An arginine on a strand of the DUF2283 domain-containing protein from a Chloroflexota bacterium lies at the centre of this site, where both chains of an antibody Fv meet it. Every structure and every shift in binding described here comes from computation, not measurement.

Target sequence: MEPVKFERQFRTPSSEGYYVTQGDERIGRVDLHFASDVVYATLVVEVDVDEDDVQDIIEQVDEELVLSADVPREDFLVTVYRGKDLGFYSDDFFGEEEEEDEEDF

Starting Fv: VH: EVQLVQSGAEVKKPGSSVKVSCKASGGSFSNSVVSWVRQAPGQGLEWMGGYFSIDRQINYAQKFQGRVTITADESTSTAYMELSSLRSEDTAVYYCARTGYTIVEGQLREIGGFVYWGQGTLVTVSS VL: DIQMTQSPSSLSASVGDRVTITCRASQSIRDFLNWYQQKPGKAPKLLIYDADKLQSGVPSRFSGSGSGTDFTLTISSLQPEDFATYYCQQDLRGLWTFGQGTKLEIK

Modelled complex:
């Protein structure tokens, strides 16, 4: 498959979450959890892909989001789902209108 | 618009402690990191530590571990930094700073970096 | 902690010049690199996040590049208001670090 891109949604000291895109289309997401020397990931693919495509995505995740940070890992444990994005929910999203972050320079 | 307003300047004696507050208005701490960054006169910026709101974790730079305590009260949008065992080299302007987020296609997205800065609090430590 | 080293420590340039400031991390930080501008007596201001993304409201003459350990801030055509000190800062995971700063003086 053609290479995917990762668009970071969030990060914490020990985790990162990404949308997975191909071209202009979002095709899934991956959430990463960094333990001391093991990385756990959940990959959700939202489009029809075969096993080779899933393996290609996993390799890209490892190369670009895990190994590229010079933090060696002993193992990379990935659980894969096929699914559908049902939406985004938060207290702010339910309780307030959307707000755009802007700064004047 | 989000603004960070810090408590006023303080003069302290060596060996004492100082607690600086930082109140956010026009926003919340959701999906953000609230950090404390200091700058001694004529010197560069120094990250002291931060509160990571999404998992409520607090991390400290190694240099300050054991002397700094960072807390946050999300209900009042107020962060605090307490530095103990003050020395003259702790004389500095102390900034609170916060990462940002935006909403793109109905989803929260981290911007990264410190988008919002307080006005700074001068802490002078003199004997 | 990850060390961030800026080059040069200071420089002088004329209005209209192309200016380049570099930042090196002691280990790979991928694209977790931000650039700030600080004018005397003011809090820092975010210019670039994620190595190459321009913050809202920042003039397009500012750009960032790099990944891994080596990063560059470029001002394509220096303006009088660009006199300031510039800082890089890594925000990989949970322990963050600023570079020592680069003072830009306009001739």
């Amino acid at each position: 498959m053609e290479p995917v891109k990762f668009e970071r949604q969030f990060r914490t000291p020990s985790s990162e979450g990404y949308y997975v895109t191909q071209g202009d289309e979002r095709i899934g997401r991956v959430d990463l959890h960094f333990a001391s020397d093991v990385v756990y990931a959940t990959l959700v693919v939202e489009v029809d892909v075969d096993e080779d495509d899933v393996q290609d995505i996993i390799e890209q995740v490892d190369e670009e989001l895990v190994l590229s940070a010079d933090v060696p890992r002993e193992d990379f444990l990935v659980t894969v789902y096929r699914g559908k994005d049902l939406g985004f929910y938060s207290d702010d999203f339910f309780g307030e209108e959307e707000e755009e972050d802007e700064e004047d320079f | 618009e989000v603004q960070l307003v810090q408590s006023g300047a303080e003069v302290k004696k060596p060996g004492s402690s100082v607690k600086v507050s930082c109140k956010a208005s026009g926003g919340s701490f959701s999906n953000s990191v609230v950090s404390w960054v200091r700058q001694a006169p004529g010197q560069g910026l120094e990250w002291m530590g931060g509160y990571f709101s999404i998992d409520r974790q607090i991390n400290y730079a190694q240099k300050f571990q054991g002397r700094v305590t960072i807390t946050a009260d999300e209900s009042t949008s107020t962060a605090y930094m307490e530095l103990s065992s003050l020395r003259s080299e702790d004389t500095a302007v102390y900034y609170c700073a916060r990462t940002g987020y935006t909403i793109v296609e109905g989803q929260l997205r981290e911007i990264g970096g410190f988008v919002y800065w307080g006005q700074g609090t001068l802490v002078t430590v003199s004997s | 902690d990850i060390q961030m080293t800026q080059s040069p420590s200071s420089l002088s340039a004329s209005v209209g010049d192309r200016v380049t400031i570099t930042c090196r991390a002691s280990q790979s930080i991928r694209d977790f690199l931000n650039w700030y501008q600080q004018k005397p007596g003011k809090a820092p201001k975010l210019l670039i996040y994620d190595a190459d993304k321009l913050q809202s409201g920042v003039p397009s003459r500012f750009s960032g590049s790099g990944s891994g350990t080596d990063f560059t801030l470029t001002i394509s055509s220096l303006q009088p208001e660009d006199f300031a000190t510039y800082y890089c800062q890594q925000d990989l995971r949970g322990l963050w670090t600023f570079g020592q700063g680069t003072k830009l003086e306009i001739k």

Numbering runs sequentially along each chain, and residues without a chain label belong to the target. Initially, the central R11 forms salt bridges with heavy-chain E110 and light-chain D91. Heavy-chain CDR-H2 covers T12 and P13, CDR-H3 reaches Y19 and F88, and light-chain CDR-L1 lies along E64 to D70. Each candidate is compared with its parent, the best design so far.

## Candidate 1: heavy-chain E110D

Once heavy-chain E110D is introduced in CDR-H3, the predicted interaction strengthens. Aspartate keeps the salt bridges to R8 and R11 and the backbone hydrogen bond to Q9, and adds backbone pairing and packing with R8. The shorter acid probably lets the loop sit closer to the strand, although light-chain D31 loses its salt bridge to R8. This candidate becomes the parent.

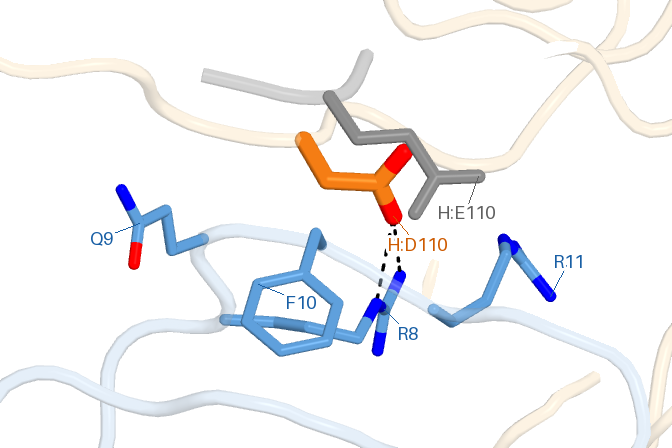
Heavy-chain E110D beside R8, Q9, F10 and R11, with the old side chain gray, the new one orange and target residues blue. Each close-up shows one of several predicted models, with close polar atoms joined by dashes; only those that persist from model to model count as bonds in the text.

## Candidate 2: heavy-chain D110K

With heavy-chain D110K, binding is expected to fall far below the parent's. Lysine loses both salt bridges and the backbone pairing, and only grazes R11. The pose shifts and CDR-H2 loses contacts, consistent with repulsion between lysine and the two arginines. Aspartate stays.

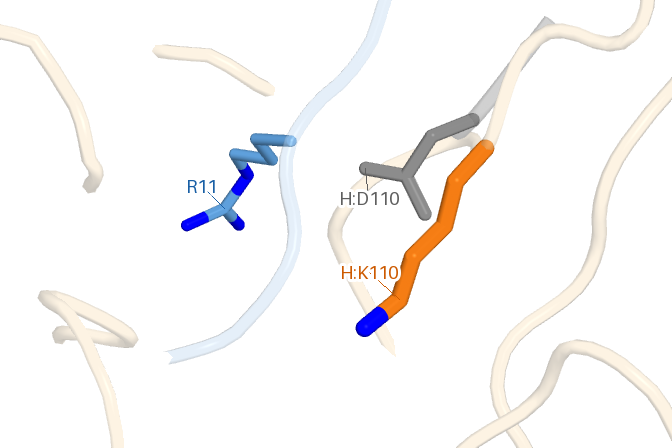
Heavy-chain D110K near R11, with the old binder laid onto the new pose.

## Candidate 3: light-chain W96F

The prediction for light-chain W96F is poorer binding. This CDR-L3 tryptophan only brushes R11, and phenylalanine makes no lasting contact. Heavy-chain Q107 and L108 also lose contacts, so the larger ring may support CDR-H3 indirectly. Tryptophan is retained.

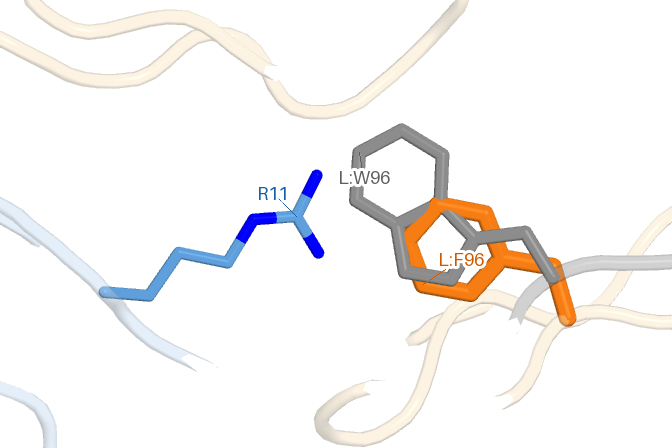
Light-chain W96F beside R11.

## Candidate 4: heavy-chain F52W, D55Y and G112D

Carrying heavy-chain F52W, D55Y and G112D, the binder forms a much weaker predicted interaction. In the parent, heavy-chain F52 and D55 rest on P13 and T12, while heavy-chain G112 skims R8 and R11. All three side chains grow, so crowding is plausible, but no reliable pose emerges to show it. The changes are discarded.

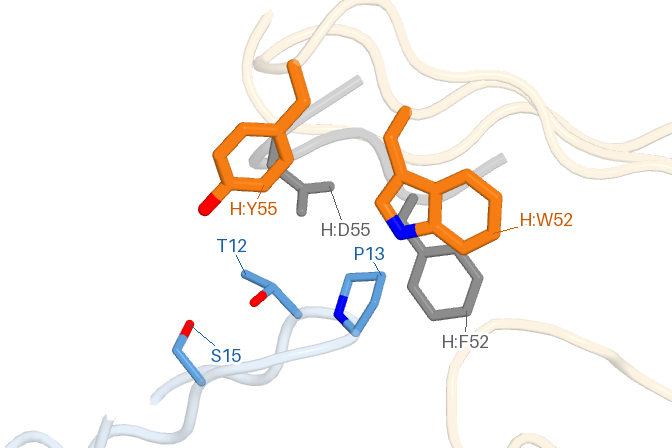
Heavy-chain D55Y and F52W with T12, P13 and S15.

## Candidate 5: heavy-chain Q107F, light-chain R30Q and F32Q

It would seem that heavy-chain Q107F with light-chain R30Q and F32Q lowers predicted affinity. The new heavy-chain phenylalanine lies against R26 and D85 but cannot keep glutamine's hydrogen bonds to them. Light-chain Q30 gives up arginine's salt bridge to E16 and hydrogen bond to Y18, and light-chain Q32 loses the ring's packing on R8, R11 and E16. The pose shifts, and any of these losses may contribute. The parent stands.

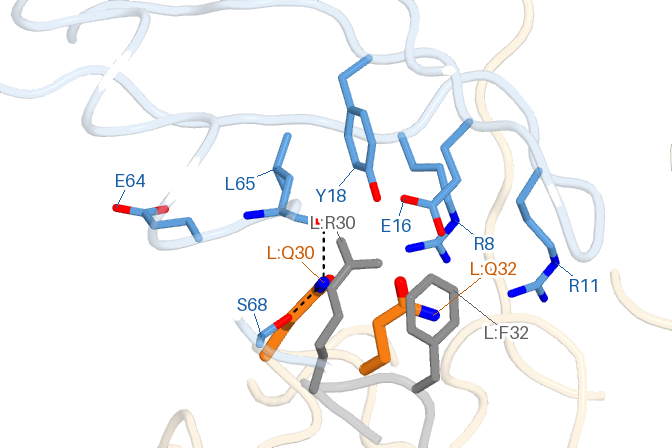
Light-chain R30Q and F32Q among R8, R11, E16, Y18, E64, L65 and S68.

## Candidate 6: heavy-chain G106R and R109G, light-chain S56R

Heavy-chain G106R and R109G with light-chain S56R are predicted to be strongly affinity-reducing. Heavy-chain R106 gains a salt bridge to D85 but approaches the like-charged R26. Glycine at heavy-chain 109 forfeits the salt bridge to E7 and packing on Y19, and may loosen the loop. Light-chain 56 remains peripheral. The pose moves and CDR-H2 contacts are lost, with no single cause isolated. None of the changes is kept.

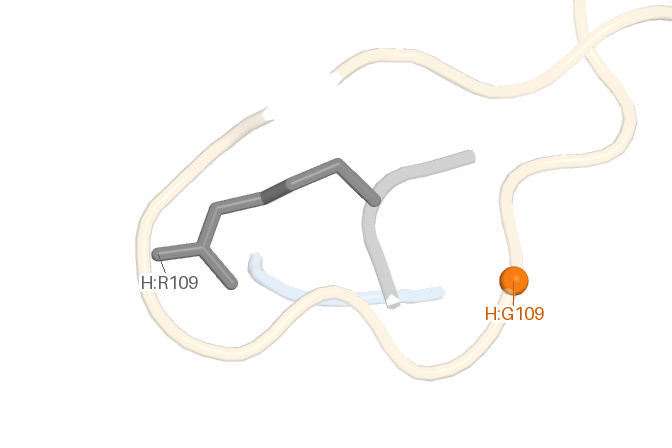
Heavy-chain R109G, with the old binder laid onto the new pose and no target residue close enough to draw.

## Candidate 7: heavy-chain L108V, light-chain D91H

Once heavy-chain L108V and light-chain D91H are introduced, the modelled interaction weakens sharply. Leucine packs against Q9 and F88 and makes a backbone hydrogen bond to Y19, whereas valine holds none of these in the shifted pose. Histidine hydrogen-bonds to R11 but lacks aspartate's salt bridge. Shorter reach, lost charge or both may be responsible, and the parent is unchanged.

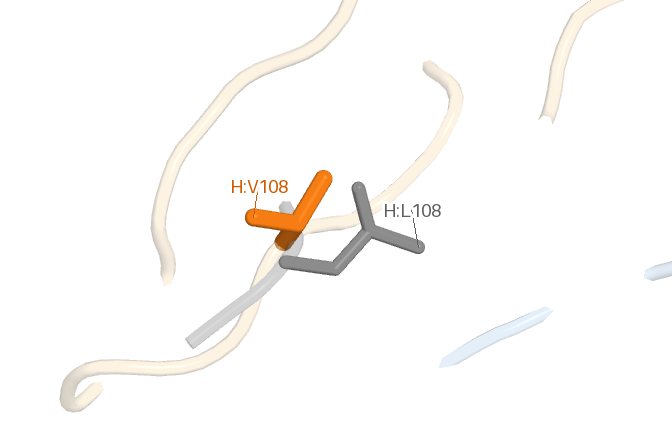
Heavy-chain L108V, with the old binder laid onto the new pose and no target residue within drawing range.

## Candidate 8: heavy-chain L108I

With heavy-chain L108I, binding is expected to stay about level with the parent. Isoleucine keeps the packing on F88, though not the contacts with Q9 and Y19. A hydrophobic side chain of the same size appears sufficient. The change is not adopted here.

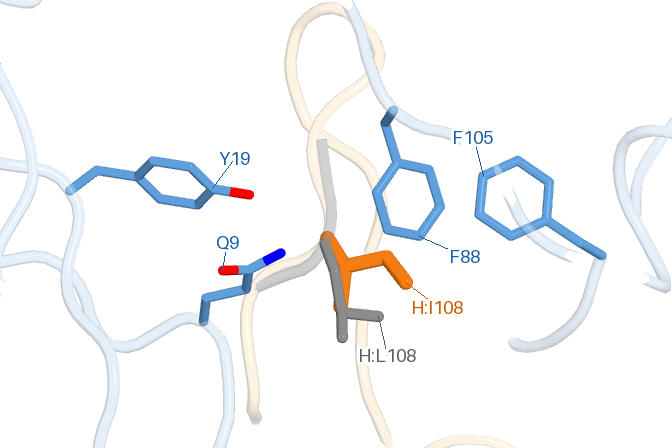
Heavy-chain L108I with Q9, Y19, F88 and F105.

## Candidate 9: heavy-chain N31F and L108I, light-chain R93Q

The prediction for heavy-chain N31F and L108I with light-chain R93Q is improved binding. In CDR-H1, phenylalanine packs against F88, S90 and F93, where asparagine has no stable contact. Isoleucine now keeps all of leucine's contacts, while light-chain Q93 largely releases arginine's hold on P13 and F34. Since heavy-chain L108I alone is neutral, the new aromatic packing is a plausible source of the gain, but it is not isolated. All three changes enter the parent.

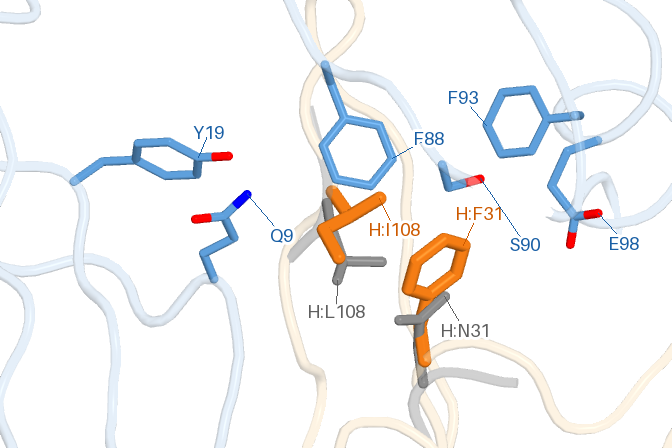
Heavy-chain L108I and N31F with Q9, Y19, F88, S90, F93 and E98.

## Candidate 10: light-chain G94F

Carrying light-chain G94F, the binder forms a far weaker predicted interaction than the parent. This CDR-L3 glycine sits at the edge of P13, and the variant cannot be placed with confidence. The ring may not fit, or the loop may need glycine's backbone freedom. Glycine stays.

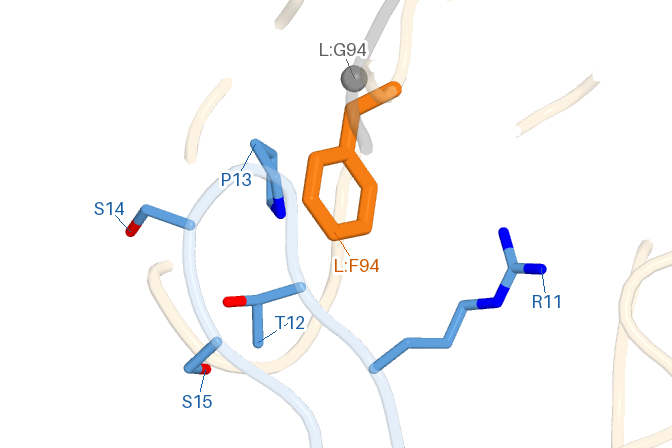
Light-chain G94F near R11, T12, P13, S14 and S15, with the variant laid onto the earlier design's pose.

## Candidate 11: heavy-chain D55Y and I108V

Heavy-chain D55Y with I108V appears to leave predicted affinity much lower. Tyrosine still packs on T12 and valine on F88, but valine lacks isoleucine's contacts with Q9 and Y19. The pose shifts, and heavy-chain D110 loses its backbone pairing with R8. Both substitutions also occur in earlier candidates that fare badly, but never alone, so the cause remains open. Neither is kept.

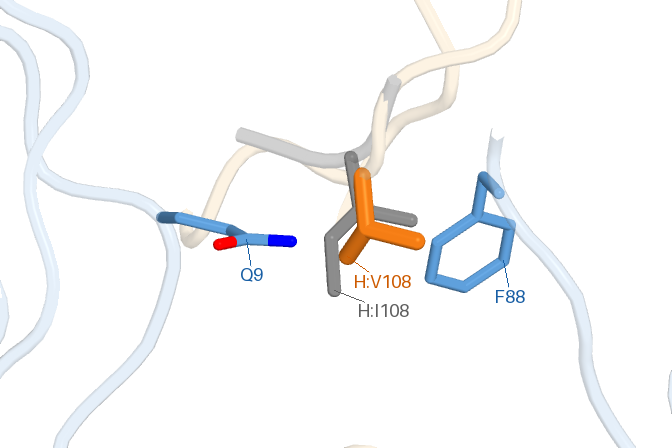
Heavy-chain I108V beside Q9 and F88.

## Candidate 12: heavy-chain V115I

Heavy-chain V115I is computed to be essentially affinity-neutral. Neither side chain makes a lasting target contact from the base of CDR-H3, so the extra carbon probably has little to act on. The parent keeps valine.

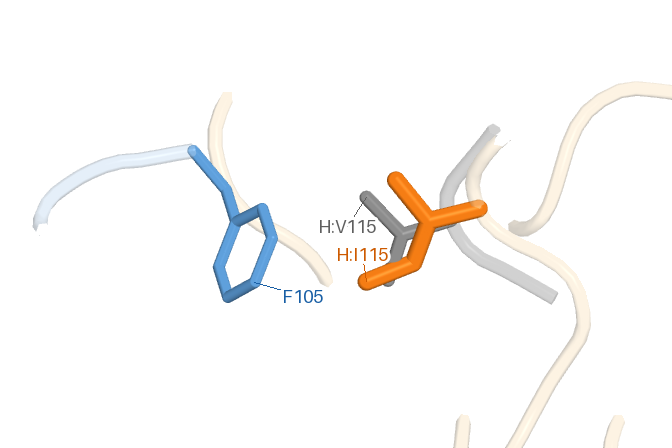
Heavy-chain V115I near F105.

## Candidate 13: heavy-chain S30G and D55N, light-chain Q55R

Once heavy-chain S30G and D55N and light-chain Q55R are introduced, the predicted interaction persists much as before. Glycine drops serine's hydrogen bond to D92, asparagine packs on T12 as aspartate does, and light-chain 55 stays clear of the target. The pose shifts, bringing light-chain K45 and V58 against F105, so small gains and losses may cancel. The parent stands.

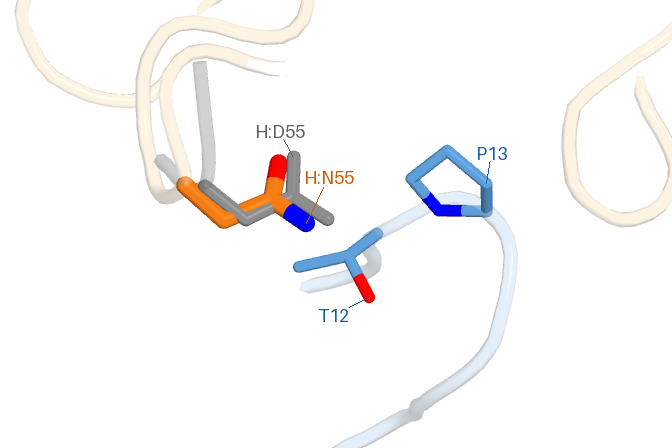
Heavy-chain D55N beside T12 and P13.

## Candidate 14: heavy-chain Y101N, light-chain L92F

With heavy-chain Y101N and light-chain L92F, binding is expected to increase. Neither original residue holds a steady contact. Heavy-chain N101 hydrogen-bonds through its backbone to D104 and also bonds to the backbone of F105, whose ring now meets heavy-chain S30, F31 and I103. Light-chain F92 packs on the hydrophobic A69 and V71. Either new patch could explain the gain, and both changes are carried forward.

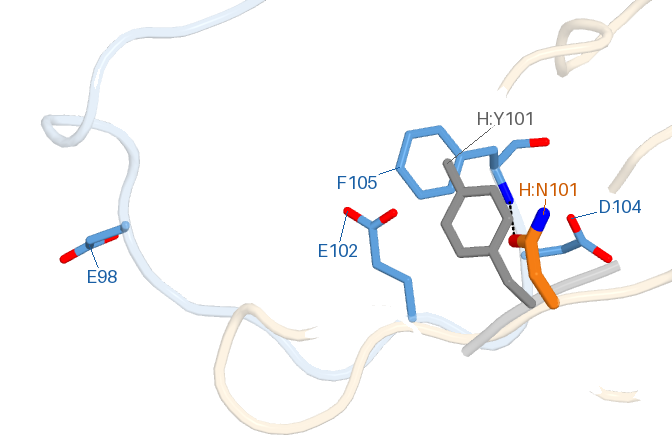
Heavy-chain Y101N with E98, E102, D104 and F105.

## Candidate 15: heavy-chain Q107L

The prediction for heavy-chain Q107L is binding largely unaffected. Leucine still packs on Y19 but loses glutamine's hydrogen bonds to Y19, R26 and D85, and heavy-chain N101 loses its bond to F105. These bonds may add little net benefit, since water competes for polar groups. Glutamine remains.

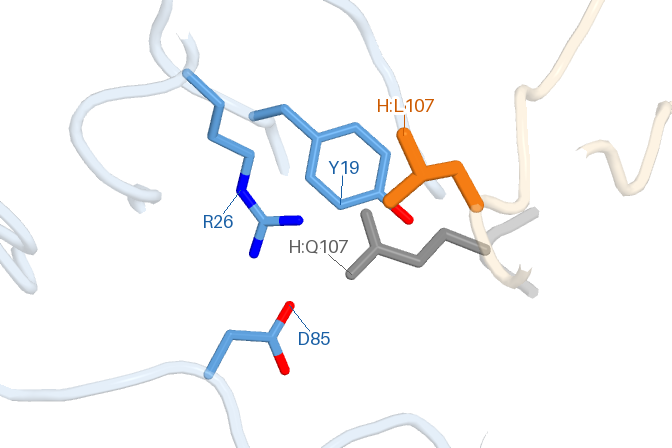
Heavy-chain Q107L among Y19, R26 and D85.

## Candidate 16: heavy-chain F31G and N59S, light-chain F32H

Carrying heavy-chain F31G and N59S and light-chain F32H, the binder forms a weaker predicted interaction. Glycine removes the packing on F88 and F105, and neighbouring contacts with F105 also go. Serine loses only a marginal contact with P13, while histidine merely grazes R8 and E16, where phenylalanine packs. Loss of either phenyl ring could account for the decline. The changes are dropped.

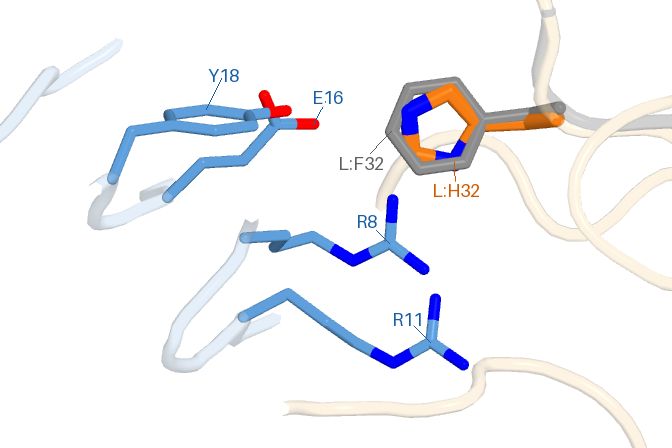
Light-chain F32H among R8, R11, E16 and Y18.

## Final design and site preferences

Candidate 14 is the best overall, with a confidently modelled interface and far stronger predicted binding than the start. It carries heavy-chain N31F, Y101N, L108I and E110D, and light-chain L92F and R93Q.

Final Fv: VH: EVQLVQSGAEVKKPGSSVKVSCKASGGSFSFSVVSWVRQAPGQGLEWMGGYFSIDRQINYAQKFQGRVTITADESTSTAYMELSSLRSEDTAVYYCARTGNTIVEGQIRDIGGFVYWGQGTLVTVSS VL: DIQMTQSPSSLSASVGDRVTITCRASQSIRDFLNWYQQKPGKAPKLLIYDADKLQSGVPSRFSGSGSGTDFTLTISSLQPEDFATYYCQQDFQGLWTFGQGTKLEIK

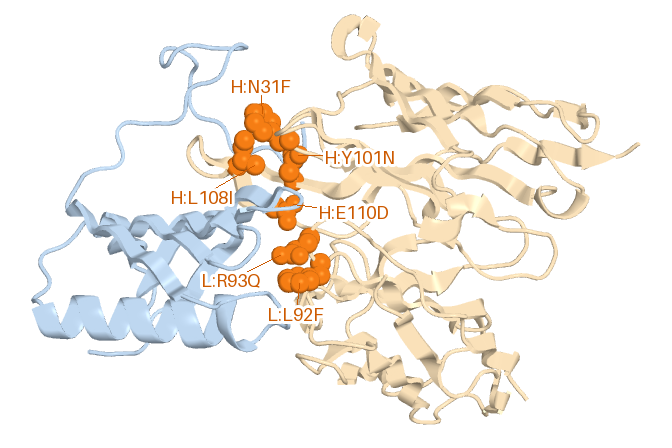
The final complex, with the target pale blue, the binder pale orange and side chains that differ from the start as orange spheres.

The predictions favor acids facing R8 and R11, most clearly a short aspartate at heavy-chain 110, accompanied by light-chain D91. Arginines at heavy-chain 109 and light-chain 30 complement E7 and E16. Around this charged core, the favored designs place leucine or isoleucine at heavy-chain 108 and phenylalanine at heavy-chain 31 against F88, light-chain F32 against R8, and light-chain F92 against A69 and V71. Heavy-chain N101 engages the target's C-terminus. Apart from the heavy-chain 110 preference and the leucine–isoleucine equivalence, these assignments rest on contacts and combined changes. Heavy-chain 107 accepts glutamine or leucine.

The predictions disfavor lysine at heavy-chain 110, phenylalanine in place of light-chain G94, and shrinking light-chain W96 to phenylalanine. Valine at heavy-chain 108 and larger aromatics beside T12 and P13 also warrant caution, although neither is tested alone.